Nanobody mutants against a YbaK domain protein

The target is a YbaK/aminoacyl-tRNA synthetase-associated domain-containing protein.

Target sequence: MNEHASPAGTADPVTPDSSATSGSSGSSDGRVTAPFGNFPDVRRAVDCVAELAGPVAALLKEWDAELARAVRYVDTDPELADTAVFCAAYQVPVEASANCVVVAAKRGGETTLAAGVVLATTRLDVNKAVRGHLGARKASFAPMDTAVGESGMEYGGITPVGLPAHWPLLIDAAVAATPWVLIGSGRRRGKLILPGAALAALPGAQVLDGLAT

Starting nanobody, numbered sequentially along the chain: QVQLQESGGGLVQPGSSLRLSCAASGFTFKHYTMHWVRQAPGKGPEWVSSIQGSNGGTNYATSVKGRFSISRDNPSKTLYLQMNSLRPEDSAVYYCARIFADSTSPDGLGFFYRGQGTQVTVSS

Predicted structure:
């Protein structure tokens, strides 16, 4: 991703961008608004390198620049782990939240890691969907130490943005169809908000039907 | 200035095929993920498909998978959507699109740079 980004481009004339919220739009300090939530400070994730896990920041630097700039970062309380409690506290629609689940798959004596992304209102179908798609003899949730160690991300903060390039990355079709999705930041603290279409465009991402139950 | 111009729509019978085209200018086309998005009257916008600039990786919405094929020709800065086995529910205005990072529109269409669209109508 190397295009010199001077496109502070204007939306095409048929766009309803005049509906930009009461938050600042086009701010020069990197602050933006979020499509949901009561977050007091919404920033572009590309301007929040210190707040992101290293692999997340690295992916955003190399990714399609406009996709990377569409990612919002919000600070959050790491102690609010339960999805329903978190969404109520921050006024996030629960149907906009997605989980990134790391799976260990065994095939031909080798164990490989993969990630599945499903809406938080659903569960990743490890045994049928993930195992079947990967052609694996056996699949289970990855051990925590392995997932953390290989991803360079924190437990409870694992996110599809910045996972190792050789991991299959599977995105449930419902996530890709969601206008705006909330996911982890790679750390327990902080979350990312981005279009579902952008998740579908992550390097190596495969959009699948029936990934969730 | 980013410019996207769709063409190739029309009125067709169910089961027909159409090929949409999109001419792009004003940006380094090959470096950007391109999308097709559609909007039917009275409905919210729907992401249809994407194709990455870097490796040509493609993804599709459930509603079109197996029937539609996205492609691009980077030298000519042209994006395509081959639509086969068209159904009445595919009737919509189709937009060639690239994400517009500064939008916060919750409906999903306002966060794209897009052209004026091309109408596809599938009716018996």
């Amino acid at each position: 991703m190397n295009e010199h980004a001077s496109p502070a481009g204007t939306a095409d004339p048929v766009t309803p961008d005049s509906s930009a919220t009461s938050g600042s739009s086009g701010s020069s300090d990197g602050r933006v608004t979020a499509p949901f939530g009561n977050f007091p400070d919404v920033r572009r994730a590309v301007d929040c390198v210190a707040e992101l896990a290293g692999p997340v920041a690295a992916l955003l630097k190399e990714w399609d620049a406009e996709l990377a700039r569409a990612v919002r970062y919000v600070d959050t309380d790491p102690e609010l782990a339960d999805t329903a409690v978190f969404c109520a506290a921050y006024q996030v629609p629960v149907e906009a939240s997605a989980n990134c689940v790391v799976v260990a798959a065994k095939r031909g004596g080798e164990t490989t890691l993969a990630a599945g992304v499903v809406l938080a209102t659903t569960r990743l179908d490890v045994n049928k969907a993930v195992r079947g798609h990967l052609g694996a003899r056996k699949a289970s949730f990855a051990p925590m130490d392995t997932a953390v160690g290989e991803s360079g991300m924190e437990y409870g903060g694992i996110t599809p943005v910045g996972l190792p390039a050789h991991w299959p990355l599977l995105i449930d079709a419902a996530v890709a169809a969601t206008p705006w999705v909330l996911i982890g930041s790679g750390r327990r603290r902080g979350k990312l908000i981005l279009p579902g279409a952008a998740l579908a465009a992550l390097p190596g991402a495969q959009v699948l039907d029936g990934l969730a139950t | 200035q980013v410019q996207l111009q769709e063409s190739g729509g029309g009125l067709v019978q169910p089961g027909s095929s159409l090929r949409l085209s999109c001419a792009a200018s004003g940006f380094t086309f090959k470096h950007y993920t391109m999308h097709w998005v559609r909007q039917a009257p009275g409905k919210g916008p729907e992401w249809v498909s994407s194709i990455q600039g870097s490796n040509g990786g493609t993804n599709y919405a459930t509603s079109v998978k197996g029937r539609f094929s996205i492609s691009r020709d980077n030298p000519s800065k042209t994006l395509y959507l081959q639509m086969n086995s068209l159904r009445p529910e595919d009737s919509a205005v189709y937009y060639c699109a690239r994400i517009f990072a500064d939008s916060t529109s919750p409906d999903g269409l306002g966060f794209f740079y897009r052209g004026q669209g091309t109408q596809v109508t599938v009716s018996s």

Nothing here is measured in the laboratory; structures and binding outcomes alike are computed predictions.

Mutant 1. Problem: What is the expected binding outcome of N59L? Solution: Probably much weaker binding. In the binder's CDR2, Asn59 hydrogen-bonds to the target backbone at Ala200, Ala205 and Val207. Leucine is similar in size but has no amide to make those bonds. That is a plausible cause, though the mutant cannot be placed reliably on the target. The starting design remains the incumbent, the best so far.

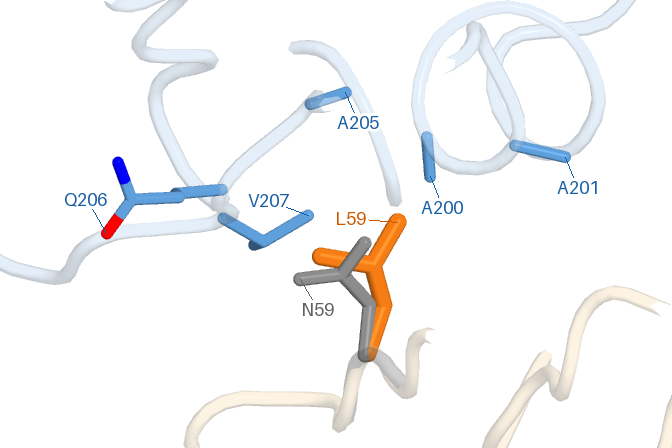
N59L is overlaid on the earlier pose near target Ala200, Ala205 and Val207, with the old side chain gray, the new one orange and target residues blue. Dashes in these pictures mark polar contacts in a single prediction; the description keeps to bonds found in a majority of the models.

Mutant 2. Problem: Is this binder improved by Q52I? Solution: It appears not; predicted binding worsens. The binder's Gln52, also in CDR2, hydrogen-bonds to the backbone of target Ala201 and Leu202. Isoleucine presumably leaves those polar groups without a partner, but its modelled position is too uncertain to tell. The incumbent stays.

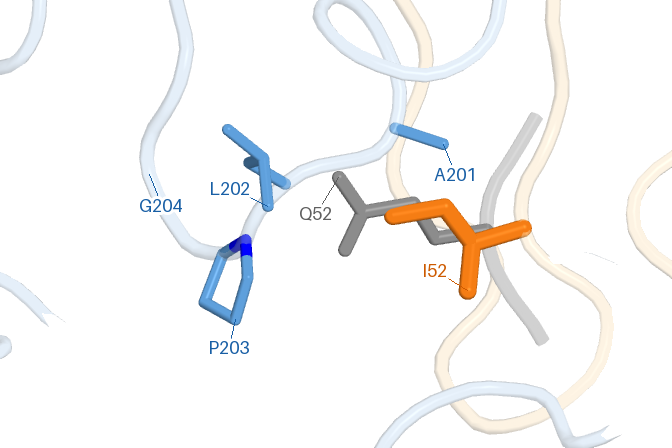
Q52I is shown beside target Ala201, Leu202 and Pro203.

Mutant 3. Problem: If we make A101H and S105N, do we lose affinity? Solution: Yes, predicted affinity falls sharply, and both are dropped. In the binder's CDR3, Ala101 nestles against target Glu66, Arg69 and Ala70 while its backbone bonds to Glu66 and Arg72. The backbone of binder Ser105 bonds to target Trp180. Larger side chains may push this close-fitting loop away, but no dependable structure emerges, and neither change can be blamed alone.

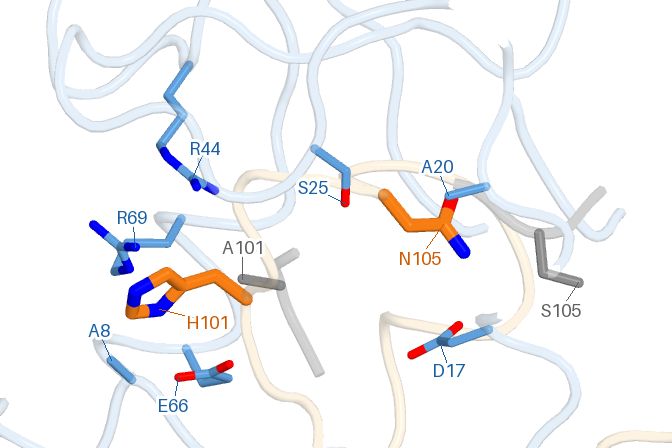
A101H and S105N are overlaid on the earlier pose near target Arg44, Glu66 and Arg69.

Mutant 4. Problem: F111Y: keep or toss, binding-wise? Solution: Keep; predicted binding improves greatly. The binder's Phe111, in CDR3, rests on target Trp180 and Pro195. Tyrosine retains that packing, extends it to target Pro179 and hydrogen-bonds to that proline's backbone, so the added hydroxyl seems to suit the polar edge of this patch. The binder also shifts, and its Thr33 gains a side-chain hydrogen bond to target Asp64. This mutant becomes the incumbent.

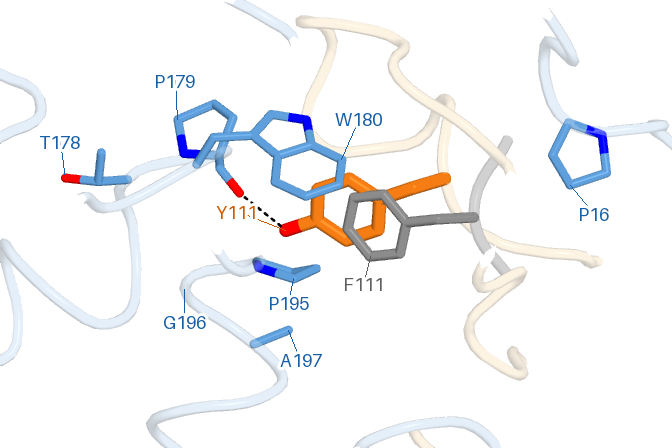
F111Y is shown with target Pro179, Trp180 and Pro195.

Mutant 5. Problem: Do H31N and F100N make the binder–target association less stable? Solution: No, it is predicted to become more stable. Binder position 31, in CDR1, only grazes target Asp64 before and after. In CDR3, Phe100 lies against target Pro16, whereas Asn100 just brushes target Glu66. Removing the ring may let the loop settle, since the pose moves and the backbone of binder Ala101 gains a bond to target Arg44. The two effects cannot be separated, and both changes join the incumbent.

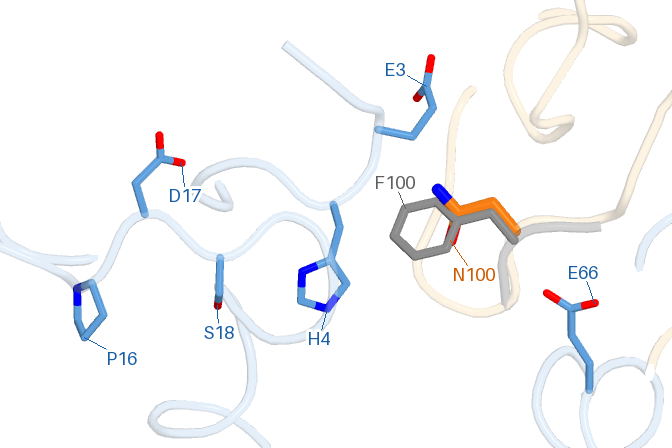
F100N is shown near target Pro16, Asp17 and Glu66.

Mutant 6. Problem: Suppose D107Y and G108F are introduced into the binder. What happens to its binding? Solution: It is expected to improve, and both CDR3 changes are carried forward. Binder position 107 hardly meets target Pro179 either way. Gly108 also makes little contact, but Phe108 covers target Ala177, Pro179 and Ala197, a nonpolar surface suited to a ring. In the shifted pose, binder Tyr111 adds bonds to the backbone of target Gly196 and Ala197. The contacts point to Phe108, although the pairing leaves the credit uncertain.

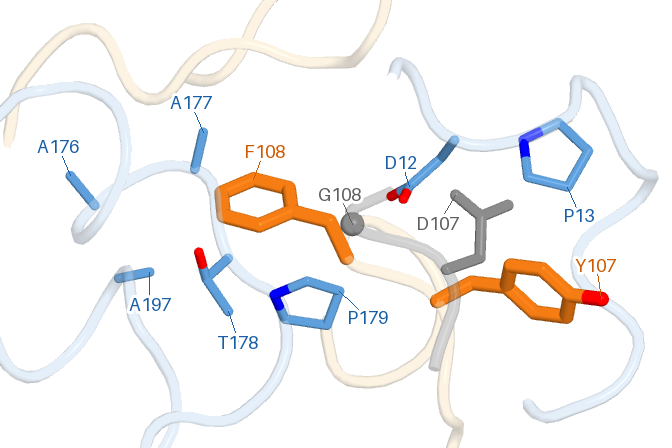
G108F and D107Y are shown with target Ala177, Pro179 and Ala197.

Mutant 7. Problem: What is the expected binding outcome of F108H? Solution: Probably diminished binding. The binder's His108 still lies against target Ala177 and Pro179 and even bonds to the Ala177 backbone, but it no longer packs against Ala197. Binder Tyr111 also loses its bond to target Gly196. One new hydrogen bond apparently cannot replace the fit of the larger, nonpolar ring, so Phe108 stays.

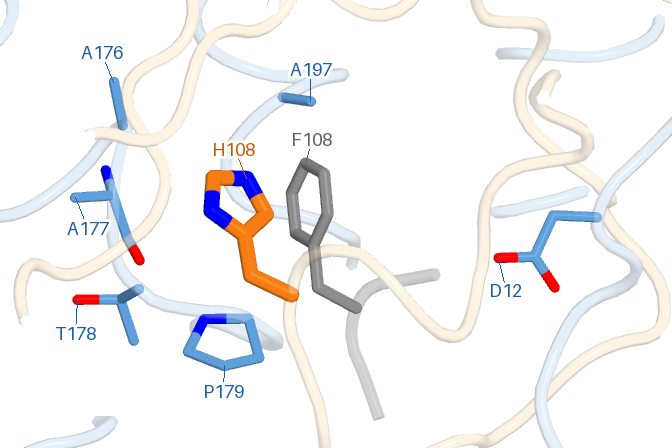
F108H is shown beside target Ala177, Pro179 and Ala197.

Mutant 8. Problem: Is this binder improved by T104R and F108Y? Solution: It appears not; predicted binding is far worse. In CDR3, Arg104 keeps the old threonine's contact with target Thr33 and adds target Ser18. Binder Tyr108 trades target Ala197 for Thr178, and as the pose moves, binder Thr62 and Tyr111 each lose a bond to the target backbone. The extra hydroxyl may fit poorly, but the long, charged arginine could also be responsible. Neither is kept.

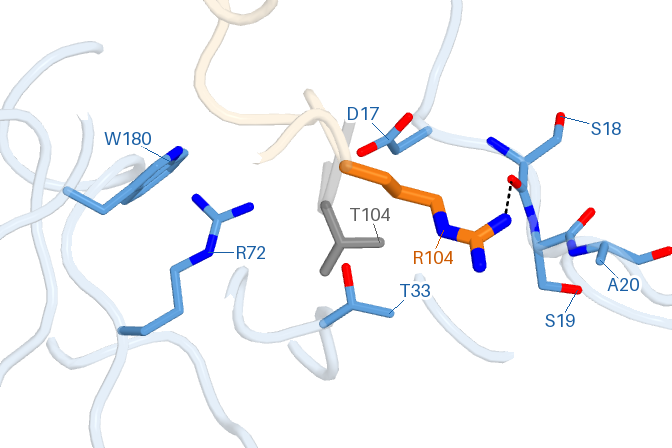
T104R is shown near target Ser18, Thr33 and Arg72.

Mutant 9. Problem: If we make D102T and S103Y, do we lose affinity? Solution: Yes, computed affinity drops steeply. The binder's Asp102, in CDR3, forms salt bridges with target Arg44 and Arg69. Neutral Thr102 offers only hydrogen bonds, to target Arg44 and Arg72. Next door, bulky Tyr103 loses the backbone bond that binder Ser103 makes to target Arg72. Lost charge pairing and a displaced loop may both contribute, and the incumbent stands.

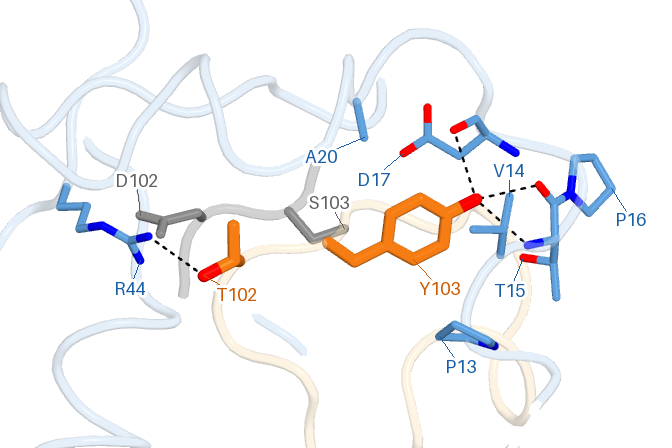
S103Y and D102T are shown with target Pro16, Asp17 and Arg44.

Mutant 10. Problem: N100Y: keep or toss, binding-wise? Solution: Toss; modelled binding worsens. The binder's Asn100 scarcely touches the target, while Tyr100 reaches target Thr21. However, the pose shifts and binder Ala101 loses its backbone bond to target Arg44. That bond is also absent with Phe100, which suggests that a ring here disturbs the neighboring backbone by more than its own packing is worth.

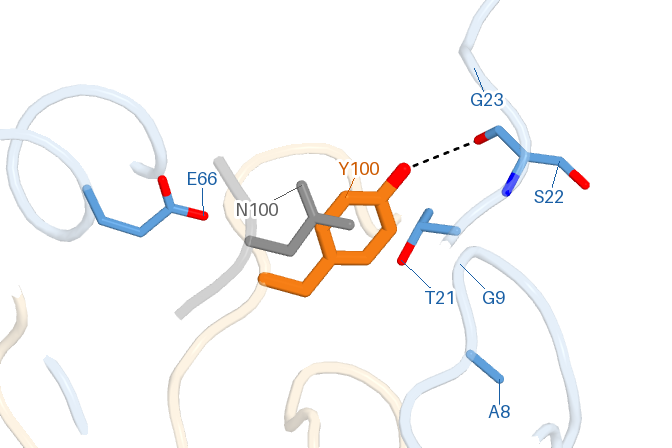
N100Y is shown near target Thr21, Ser22 and Glu66.

Mutant 11. Problem: Does G110K make the binder–target association less stable? Solution: Yes, it is predicted to become less stable. Gly110, in CDR3, only skims target Asp17, whereas lysine forms a salt bridge with target Asp12. Meanwhile binder Phe108 and Tyr111 both lose their packing against target Ala197, and Tyr111 loses its bond to target Gly196. The new charge pair seems a poor exchange for these contacts, and glycine stays.

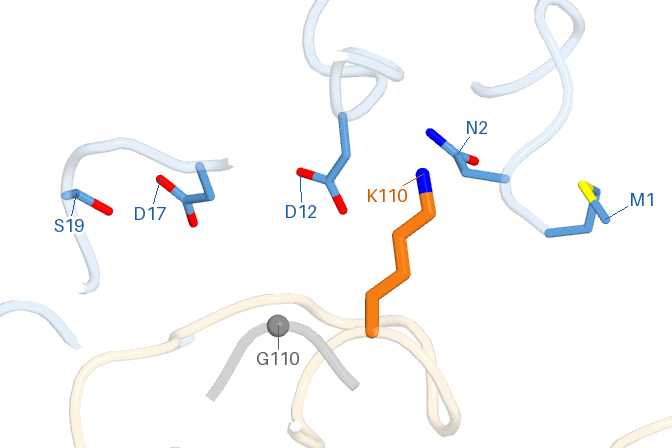
G110K is shown with target Asp12 and Asp17.

Mutant 12. Problem: Suppose the binder receives T33I and F112V. What happens to its binding? Solution: It is expected to weaken greatly. The binder's Thr33, in CDR1, bonds to target Asp64 through both backbone and side chain, and its Phe112, in CDR3, sits against target Ala197. Isoleucine removes a hydroxyl and valine shortens a nonpolar side chain. Either could matter, but there is no trustworthy pose to consult. Both are discarded.

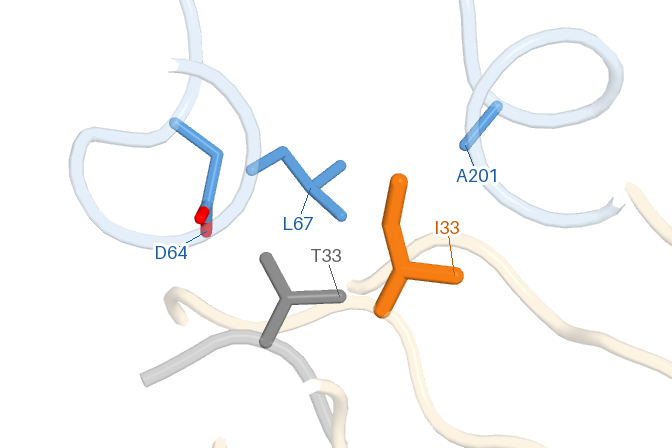
T33I is shown beside target Asp64, Leu67 and Ala201.

Mutant 13. Problem: What is the expected binding outcome of R98G with Y111F? Solution: Probably severely diminished binding. At the base of CDR3, glycine cannot replace the salt bridge from binder Arg98 to target Glu66. Binder Phe111 lacks the hydroxyl with which tyrosine reaches the target backbone at Pro179, Gly196 and Ala197. Mutant 4 suggests that this reversal is costly, but the complex is not modelled with confidence and the share due to R98G is unknown. The incumbent holds.

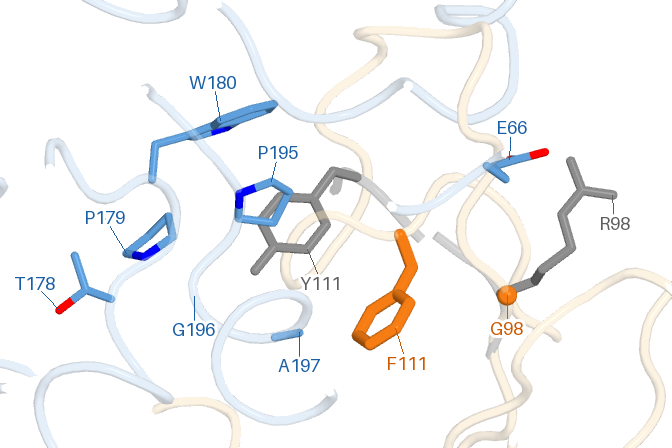
Y111F and R98G are overlaid on the earlier pose near target Glu66, Pro179 and Gly196.

Mutant 14. Problem: Is this binder improved by T33I alone? Solution: It appears not; predicted binding worsens greatly. The binder's Ile33 keeps the backbone bond to target Asp64 and the packing against target Leu67, but sets a hydrocarbon against the aspartate where threonine offers a hydrogen bond. Binder Asn59 also loses its packing against target Ala201. The missing hydroxyl is the likely cause, and this change could account for mutant 12 by itself. Threonine stays.

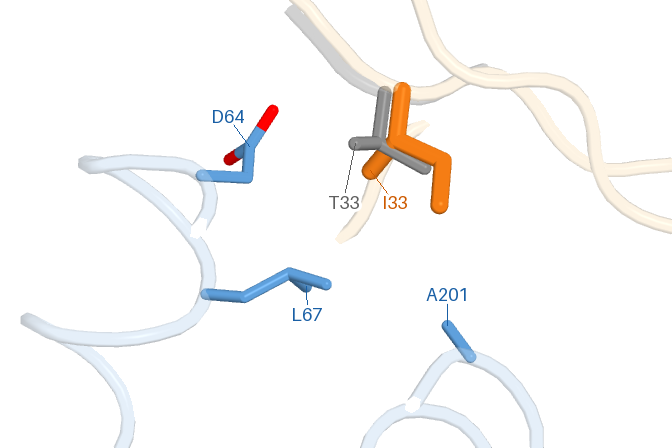
T33I is shown with target Asp64, Leu67 and Ala201.

Mutant 15. Problem: If we make D102Q and P106Y, do we lose affinity? Solution: Yes, predicted affinity falls a long way. Glutamine lacks the charge that pairs binder Asp102 with target Arg44 and Arg69. Binder Pro106 has only glancing contact with target Pro179 and Trp180, but its rigid ring may help shape CDR3. Without a reliable structure, both explanations remain tentative. Neither change is retained.

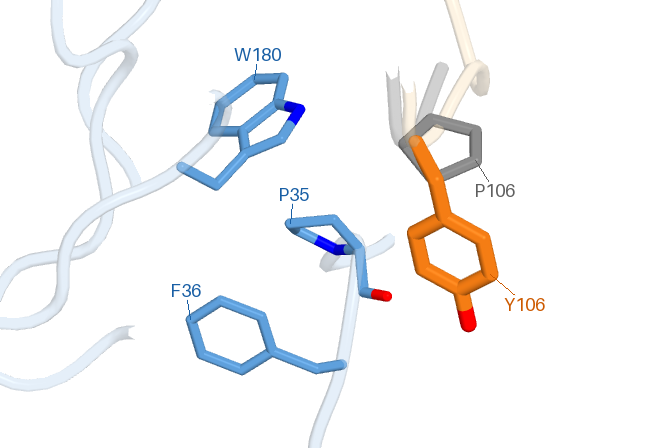
P106Y is overlaid on the earlier pose near target Pro35, Phe36 and Trp180.

Mutant 16. Problem: Y32F with F108L: keep or toss, binding-wise? Solution: Toss; computed binding is much worse. Binder position 32, in CDR1, leans on target Glu66 with either ring. Binder Leu108, however, hardly reaches target Ala177 and Pro179 and no longer packs against Ala197. The pose shifts, with hydrogen bonds both gained and lost around CDR2. Being nonpolar may not be enough at position 108, although a cost from Y32F cannot be excluded.

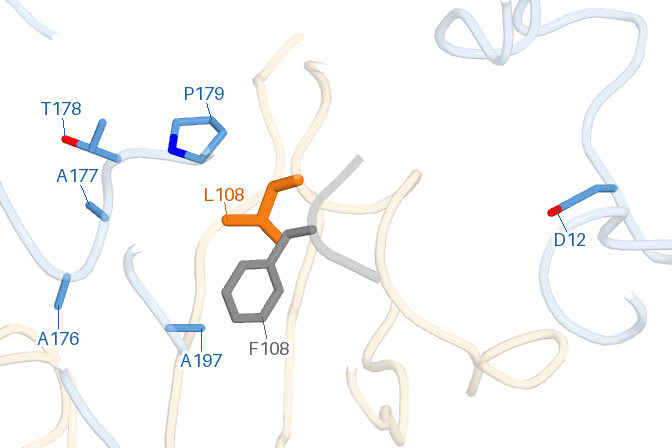
F108L is shown near target Ala177, Pro179 and Ala197.

Mutant 17. Problem: Does D102T alone make the binder–target association less stable? Solution: Yes, predicted stability declines, so aspartate stays. The binder's Thr102 loses both salt bridges and only brushes target Arg44 and Arg72. The bonds from binder Ala101 to target Arg44 and from binder Tyr111 to target Gly196 also disappear. This supports a role for negative charge here, and the larger loss in mutant 9 suggests that S103Y does additional harm there.

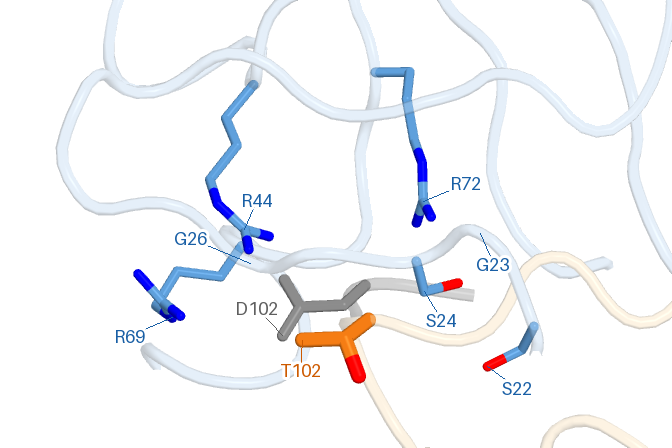
D102T is shown with target Arg44, Arg69 and Arg72.

The best design overall is mutant 6, which carries H31N, F100N, D107Y, G108F and F111Y. It is predicted to bind far better than the start, and its interface is modelled with confidence.

Final sequence: QVQLQESGGGLVQPGSSLRLSCAASGFTFKNYTMHWVRQAPGKGPEWVSSIQGSNGGTNYATSVKGRFSISRDNPSKTLYLQMNSLRPEDSAVYYCARINADSTSPYFLGYFYRGQGTQVTVSS

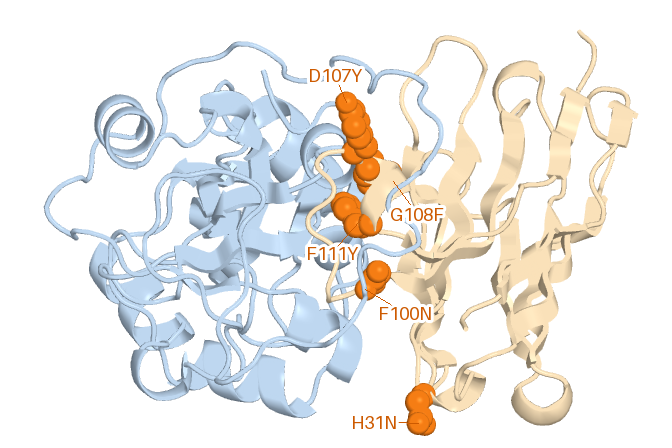
The whole final complex shows the target in pale blue and the binder in pale orange, with side chains that differ from the start as orange spheres.

What does this target want from a binder? The predictions favor two aromatic CDR3 residues on the surface around target Pro179 and Ala197. At binder position 111 they favor tyrosine, whose ring packs while its hydroxyl reaches the target backbone. At 108 they favor phenylalanine over histidine, and less certainly over tyrosine and leucine, which appear only in paired changes.

They also favor well-matched polar groups: the hydroxyl of binder Thr33 for target Asp64, the amide of binder Asn59 for the target backbone near Ala200, and the charge of binder Asp102 for target Arg44 and Arg69. Glutamine is preferred to isoleucine at binder position 52. Paired changes give weaker support for keeping binder Arg98 opposite target Glu66, and small residues at binder positions 101, 103 and 105, where the loop's own backbone makes the hydrogen bonds.

The predictions disfavor replacing those polar groups with hydrocarbons, placing an aromatic ring at binder position 100, or placing lysine at 110. An added contact tends not to pay when it comes at the expense of the existing packing and backbone hydrogen bonds.